# Side-chain replacements in a minibinder against 3,4-dihydroxy-2-butanone 4-phosphate synthase

The target was 3,4-dihydroxy-2-butanone 4-phosphate synthase from Pseudomonadota.

Target sequence: MENKENFLNQFACIKEIIEDIRLGKMVIIVDGEDRENEGDLMIAAEKIKPEDINFMLQYARGLMCLTLTQKRCKLLGIPLMVDKKEFDHETYFTVTIEAAKGVGTGSSVKDRARTIRTAVAIDARPKDLKQPGHVFPLMAKEGGVLTRPGHTEAGCDLTRLAGLRSAAVIVEILNQNGEMASRDELFKFASEHQLKIATIADLIMYLQSNKENHV

Starting binder sequence: QDNAEIAFALLRRAFRALKRLNKIKKTADEDRAKKISKLIKEILALIMKMLQVIQQIEASGDDDDDDDLIEKLEEIIEELEEVIEEAEKQ

Co-folded model of the target and the binder:
Amino acid sequence: MENKENFLNQFACIKEIIEDIRLGKMVIIVDGEDRENEGDLMIAAEKIKPEDINFMLQYARGLMCLTLTQKRCKLLGIPLMVDKKEFDHETYFTVTIEAAKGVGTGSSVKDRARTIRTAVAIDARPKDLKQPGHVFPLMAKEGGVLTRPGHTEAGCDLTRLAGLRSAAVIVEILNQNGEMASRDELFKFASEHQLKIATIADLIMYLQSNKENHV
Amino acid sequence: QDNAEIAFALLRRAFRALKRLNKIKKTADEDRAKKISKLIKEILALIMKMLQVIQQIEASGDDDDDDDLIEKLEEIIEELEEVIEEAEKQ
């Protein structure tokens, strides 16, 4: 039998993904099998380092985003760009943010890491940030993936399940043509970089199973 | 002025325009609301493109190899400014 570290061509179980998230390791999360099978890199926001951002920008090349709960957006005074109804699809874009202090222009990987850590700090205050900035939050819907099976919600759910603050840094994985990587390309990416890969569908099943155990 | 400062000023202007369009849409009839929603979607798409190109310029690390990206950023800035101007007329 091929073991998991030798065959990164199959999905890891959600418990392994939660453990990697807890340790600050990056994972790949794939959404709906009945849709485009889009894959994102994902890492816990409170574990983010400049080298993680550099990896995301270099190898995935999509738009890097910070997933936040509605409670944290309210706490920090981070509004949606437009009314919720204008997002007739899943993603709730907020205004962009920057750390108020300790950054230069805000665009470097070091500055983005500082902005992210500032936004998710336990003692974060609205005054610790300014608007606009180079970090792009996405507001998760309440109920997480059980309400909306998106990467924003998965980022908040997985970090919470890992015992961390409910916030993740995510980025879409693009292929060489600048298009969304296919499932085969995502498995190749995972193997090349020694990353675990899992689906939002499996996360939903994991949460539903745990819900029944707590009822 | 450099492109980063121009993009930031445009972002602030875009966020003000979006806030205003959202307020107008709440009381608009169906036809006007549809037009406003189209403007909102155009502005959102251009903001995301602009932010992504800014990320790509930062990731490249080589000023001379950035010429194509800088040109692309300038084109996005022009287009975003035009759509914001249309939004501001509403």

All structures and outcomes below were predicted by computation, and none was measured in an experiment.

## 1. Positions 12 and 58

Changing the binder from R to Y at position 12 and E to T at position 58 decreased predicted affinity, so the starting design remained the parent. Y12, in the first helix, lay against target P132 as arginine had. In the second helix, T58 exchanged packing on target S107 and S108 for a hydrogen bond to R112. Binder N22 and Q55 lost hydrogen bonds to the target backbone at D83 and G62, respectively, which may have outweighed that gain.

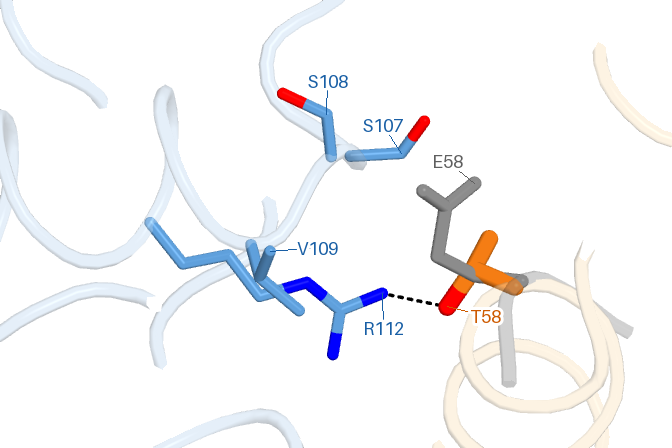
E to T at binder position 58 near target S107, S108, V109 and R112, with the old side chain gray, the new one orange and target residues blue. Dashes in these pictures mark polar contacts in a single prediction; some don't hold up in repeat predictions, and the text doesn't count them.

## 2. Positions 8 and 59

With F to I at position 8 and A to G at position 59, predicted affinity increased greatly, and this design became the parent. I8 kept the phenylalanine's contacts with target P132, G133 and H134, while G59 only grazed target L57, on which alanine had packed. The backbone of binder A4 gained a hydrogen bond to target H134, and binder E58 shifted from target S107 to L57, although binder Q55 lost its bond to target G62. Smaller residues may have let the helices settle better, but neither replacement was tested alone.

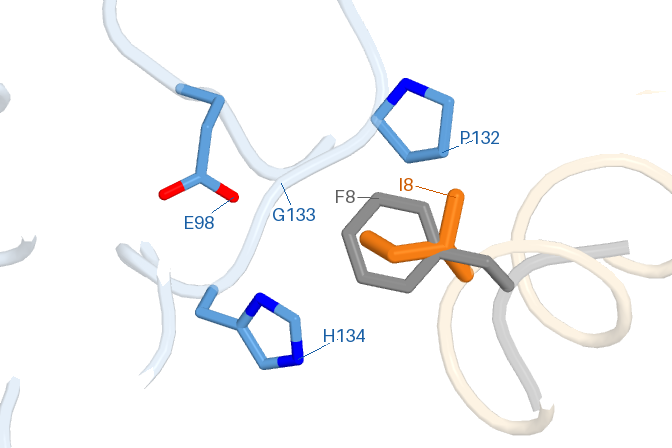
F to I at binder position 8, with target E98, P132, G133 and H134.

## 3. Positions 47 and 52

Predicted affinity decreased after I to V at position 47 and Q to N at position 52, and the parent was kept. Both replacements shortened a second-helix side chain. V47 no longer reached target M81, and N52 retained target L63 but left G62. Binder A4 and Q56 also lost hydrogen bonds to target H134 and R61. Packing gained elsewhere apparently did not make up for these losses.

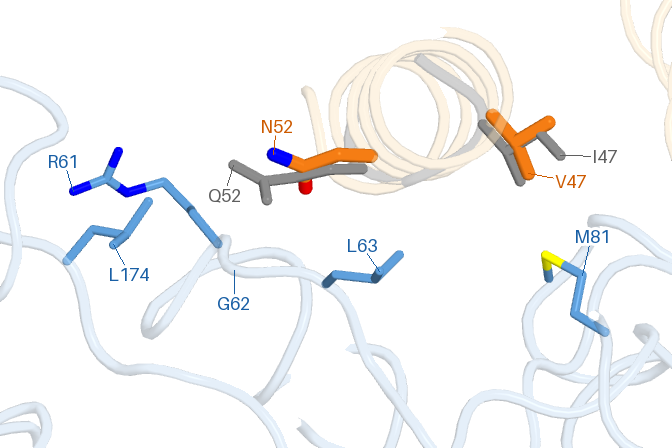
Q to N at binder position 52 and I to V at position 47, with target R61, G62, L63, M81 and L174.

## 4. Positions 41 and 52

K to R at position 41, together with Q to N at position 52, left predicted affinity about unchanged, and the parent stood. K41 had formed a salt bridge with target D88, whereas R41 paired with E90, packed on F87 and bonded to the E86 backbone. N52 again lost target G62. Comparison with step 3 suggested that V47 had been the costlier replacement there, although R41 could have masked a penalty from N52 here.

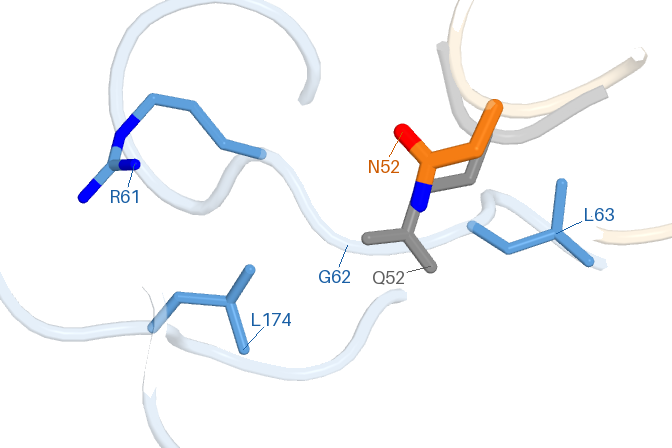
Q to N at binder position 52, with target R61, G62, L63 and L174.

## 5. Positions 8 and 59

I to Y at position 8 and G to Y at position 59 produced a large decrease in predicted affinity and were discarded. Y8 touched the same target residues as isoleucine, and Y59 added packing on target L57 and V109 and hydrogen bonds to the S107 and V109 backbone. However, the bond from binder A4 to target H134 disappeared, as did packing of binder Q55 on target M64 and binder E58 on target L57. As in step 2, bulk at one or both positions seemed to disturb the neighbouring contacts.

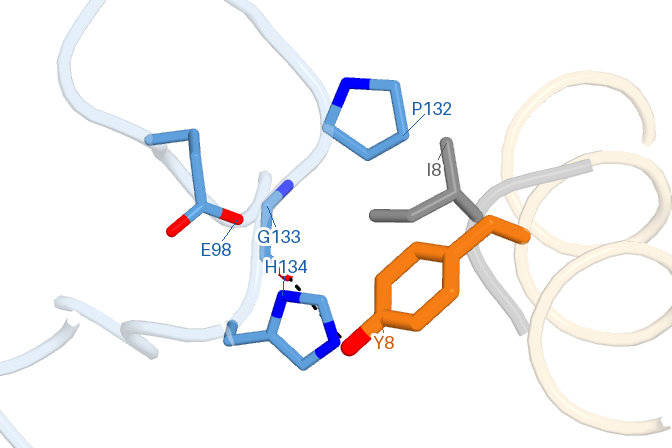
I to Y at binder position 8, with target E98, P132, G133 and H134.

## 6. Positions 25 and 44

The step combining K to L at position 25 with L to F at position 44 decreased predicted affinity and was not retained. Uncharged L25 still rested on target E86 but could not form the lysine's salt bridge. F44 extended its packing from target M81 to F93, while binder L18 and I40 lost contact with target V82 and E86, respectively. Either the missing charge or crowding by the ring could have been responsible.

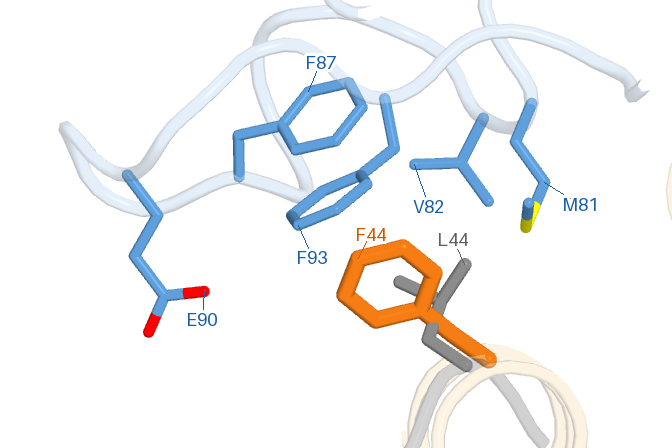
L to F at binder position 44, with target M81, V82, F87, E90 and F93.

## 7. Positions 52 and 58

After Q to E at position 52 and E to H at position 58, predicted affinity decreased, leaving the parent in place. E52 kept target L63 but lost G62. H58 packed on and hydrogen-bonded to target S107, giving up the glutamate's contacts with L57 and S108. As in step 1, a new hydrogen bond at position 58 was not enough, possibly because the original packing was worth more.

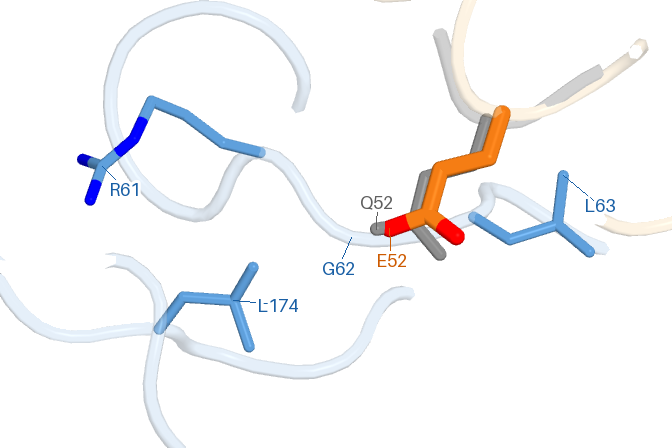
Q to E at binder position 52, with target R61, G62, L63 and L174.

## 8. Positions 11 and 48

L to Q at position 11 and M to K at position 48 increased predicted affinity, and both were carried forward in a new parent. L11 had simply packed on target P132. Q11 kept that contact, packed on T96 and hydrogen-bonded to both T96 and the G133 backbone. K48 lay on target L63, F93 and F136 as methionine had, presumably through the nonpolar part of its side chain. The amide's new bonds offered the likelier explanation, though the two effects were not separated.

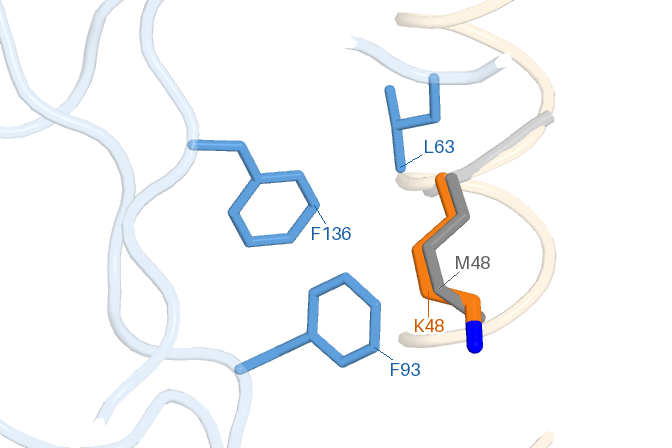
M to K at binder position 48, with target L63, F93 and F136.

## 9. Positions 12 and 15

Predicted affinity held roughly steady with R to K at position 12 and F to Y at position 15, so the parent was unchanged. K12 preserved both the positive charge and the contact with target P132. Y15 stayed on target V95 and also reached M81, but its hydroxyl found no hydrogen-bonding partner on the target. Both conservative replacements appeared to be tolerated.

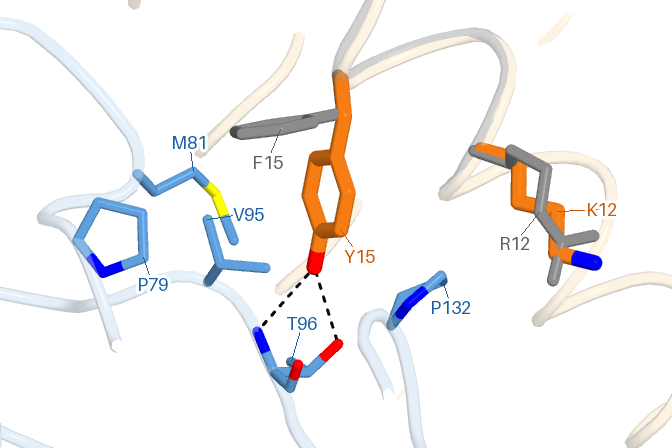
F to Y at binder position 15 and R to K at position 12, with target P79, M81, V95, T96 and P132.

## 10. Positions 11 and 55

A decrease in predicted affinity followed Q to I at position 11 and Q to Y at position 55, and neither was kept. I11 touched only target P132, its nonpolar side chain being unable to bond to T96 or G133. Y55 added packing on target L63 but traded the glutamine's hydrogen bond to the M64 backbone for one to the H134 backbone. The result fitted a preference for glutamine at position 11, although Y55 may have contributed.

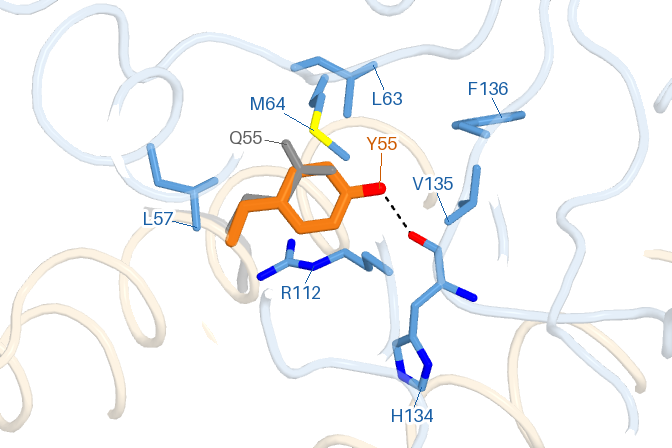
Q to Y at binder position 55, with target L57, L63, M64, R112, H134, V135 and F136.

## 11. Positions 22 and 51

N to Q at position 22 and L to M at position 51 made little difference to predicted affinity, and the parent was retained. N22 had hardly reached target D83, whereas the longer Q22 bonded to its backbone and packed on V82. M51 added target H134 to the existing F136 contact. These gains may have been offset nearby, where binder S37 lost its hydrogen bond to target E86 and binder I40 left target V82.

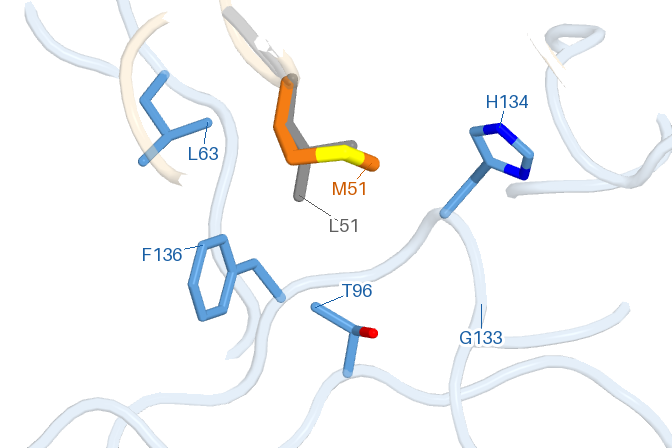
L to M at binder position 51, with target L63, T96, G133, H134 and F136.

## 12. Positions 15 and 51

Pairing F to Y at position 15 with L to M at position 51 gave about the same predicted affinity as the parent, which was kept. Y15 packed on target V95 as phenylalanine had, and M51 again spanned target H134 and F136. With steps 9 and 11, this suggested that similar side chains served equally well at these positions.

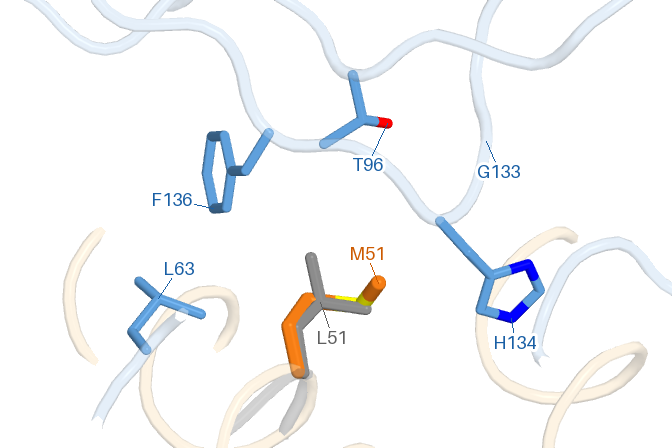
L to M at binder position 51, with target L63, T96, G133, H134 and F136.

## 13. Positions 3 and 22

There was no appreciable change in predicted affinity after N to P at position 3 and N to Q at position 22, and neither was adopted. Position 3, at the start of the first helix, had no lasting target contact before or after. Q22 again engaged target V82 and D83, and binder S37 and I40 again lost contacts around target E86 and V82. The longer amide seemed to redistribute contacts without improving the fit.

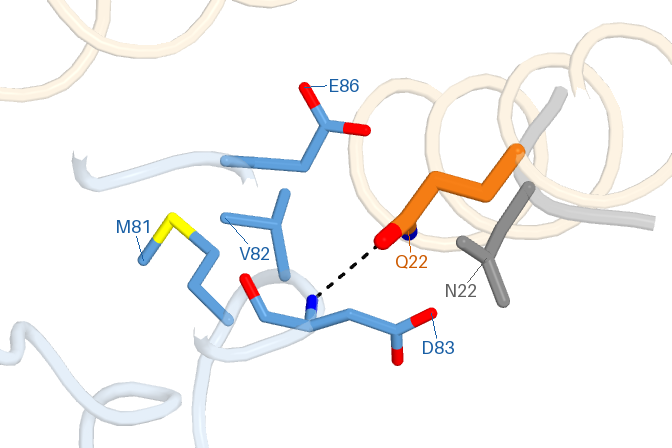
N to Q at binder position 22, with target M81, V82, D83 and E86.

## 14. Positions 18 and 55

L to I at position 18 and Q to I at position 55 decreased predicted affinity, so the parent stayed. I18 held target M81 but lost V82. I55 packed on target L57, V109 and R112 but left M64, having no polar group to bond to its backbone. Binder A4 also lost its bond to target H134. These short, branched side chains probably matched the surface less well than the originals.

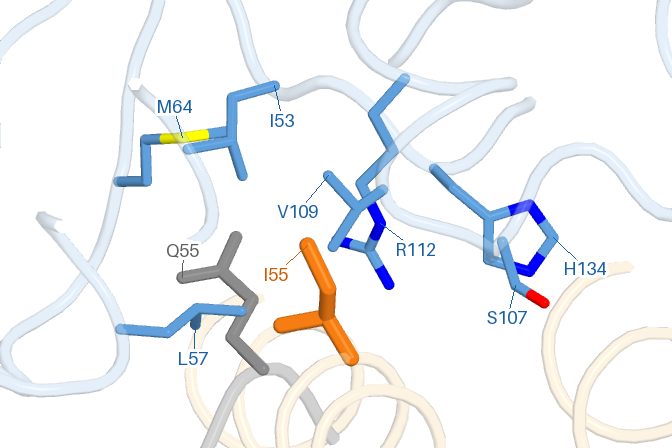
Q to I at binder position 55, with target I53, L57, M64, S107, V109, R112 and H134.

## 15. Positions 25 and 54

Predicted affinity decreased with K to L at position 25 and I to V at position 54, and both were set aside. L25 again replaced the salt bridge to target E86 with packing, and binder S37 and I40 also lost E86. V54, like isoleucine, only brushed target R112 and H134. Since position 54 changed so little, this step and step 6 pointed toward the lost charge pair as the likely cause.

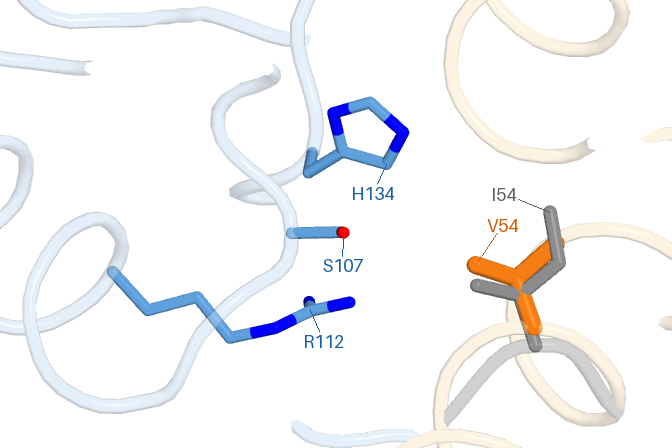
I to V at binder position 54, with target S107, R112 and H134.

## 16. Positions 18 and 55

With L to K at position 18 and Q to R at position 55, predicted affinity decreased sharply, and the parent was kept. The binder adopted a different pose. K18 had no stable target contact, whereas leucine had covered target M81 and V82. R55 left target L57, M64 and R112, bonding instead to the A99 and A100 backbone near the like-charged K130. Placing charge against a nonpolar patch, or beside target R112, may have disfavored the original pose.

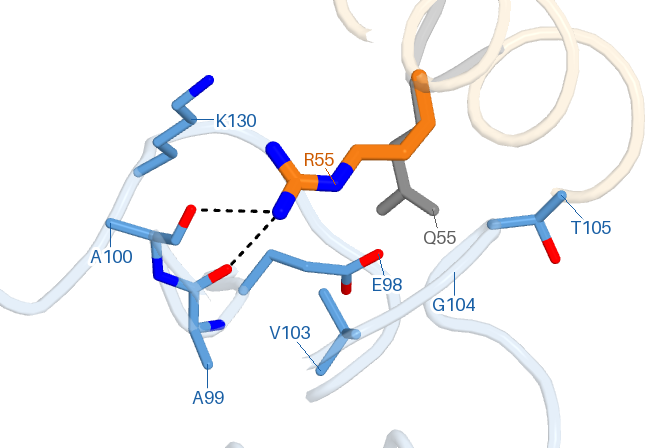
Q to R at binder position 55, with the old binder laid onto the new pose and target E98, A99, A100, V103, G104, T105 and K130 drawn.

## 17. Positions 15 and 52

F to Y at position 15 and Q to H at position 52 left predicted affinity essentially level, and the parent remained. Y15 packed on target M81 and V95. H52 reproduced the glutamine's hydrogen bond to the target R61 backbone and its packing on G62 and L63. Unlike asparagine and glutamate, histidine thus kept the G62 contact, suggesting a suitable reach and hydrogen-bonding ability.

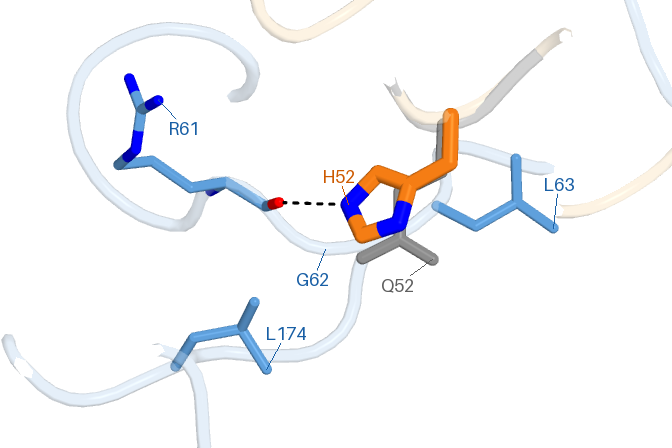
Q to H at binder position 52, with target R61, G62, L63 and L174.

## The final design and the target's preferences

The best design came from step 8 and carried I8, Q11, K48 and G59. Its predicted affinity was far higher than that of the starting design, and its interface was modelled with confidence.

Final binder sequence: QDNAEIAIALQRRAFRALKRLNKIKKTADEDRAKKISKLIKEILALIKKMLQVIQQIEGSGDDDDDDDLIEKLEEIIEELEEVIEEAEKQ

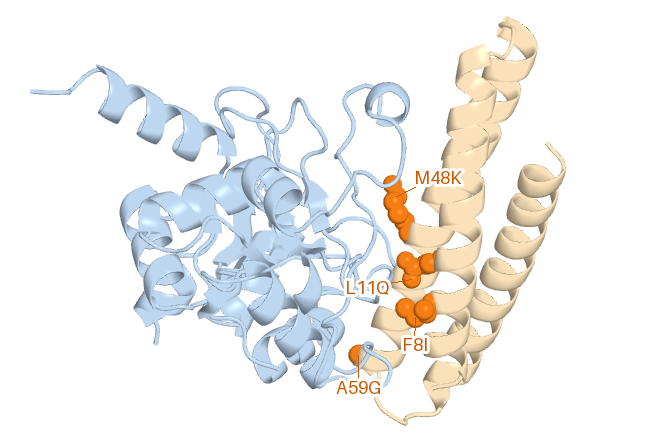
The final complex, with the target pale blue, the binder pale orange and side chains that differ from the start shown as orange spheres.

Since replacements came in pairs, preferences at single positions remained inferences. Along the binder's first helix, the predictions favored isoleucine at position 8 against target P132 to H134, and glutamine at position 11 to bond with target T96 and G133. They accepted either phenylalanine or tyrosine at position 15 on target V95, and favored leucine at position 18 on target M81 and V82 and a positive charge at position 25 opposite target E86.

Along the second helix, they favored keeping I40, L44 and I47 over the target's M81 and V82 patch, with a long side chain at position 48 and leucine or methionine at position 51 against target F136. Glutamine or histidine at position 52 and glutamine at position 55 suited the target backbone at R61 and M64, followed by glutamate at position 58 and glycine at position 59. The predictions argued against shortening position 47, removing the charge at position 25 or making position 11 nonpolar, and most strongly against tyrosines at positions 8 and 59 together or positive charges at positions 18 and 55 together.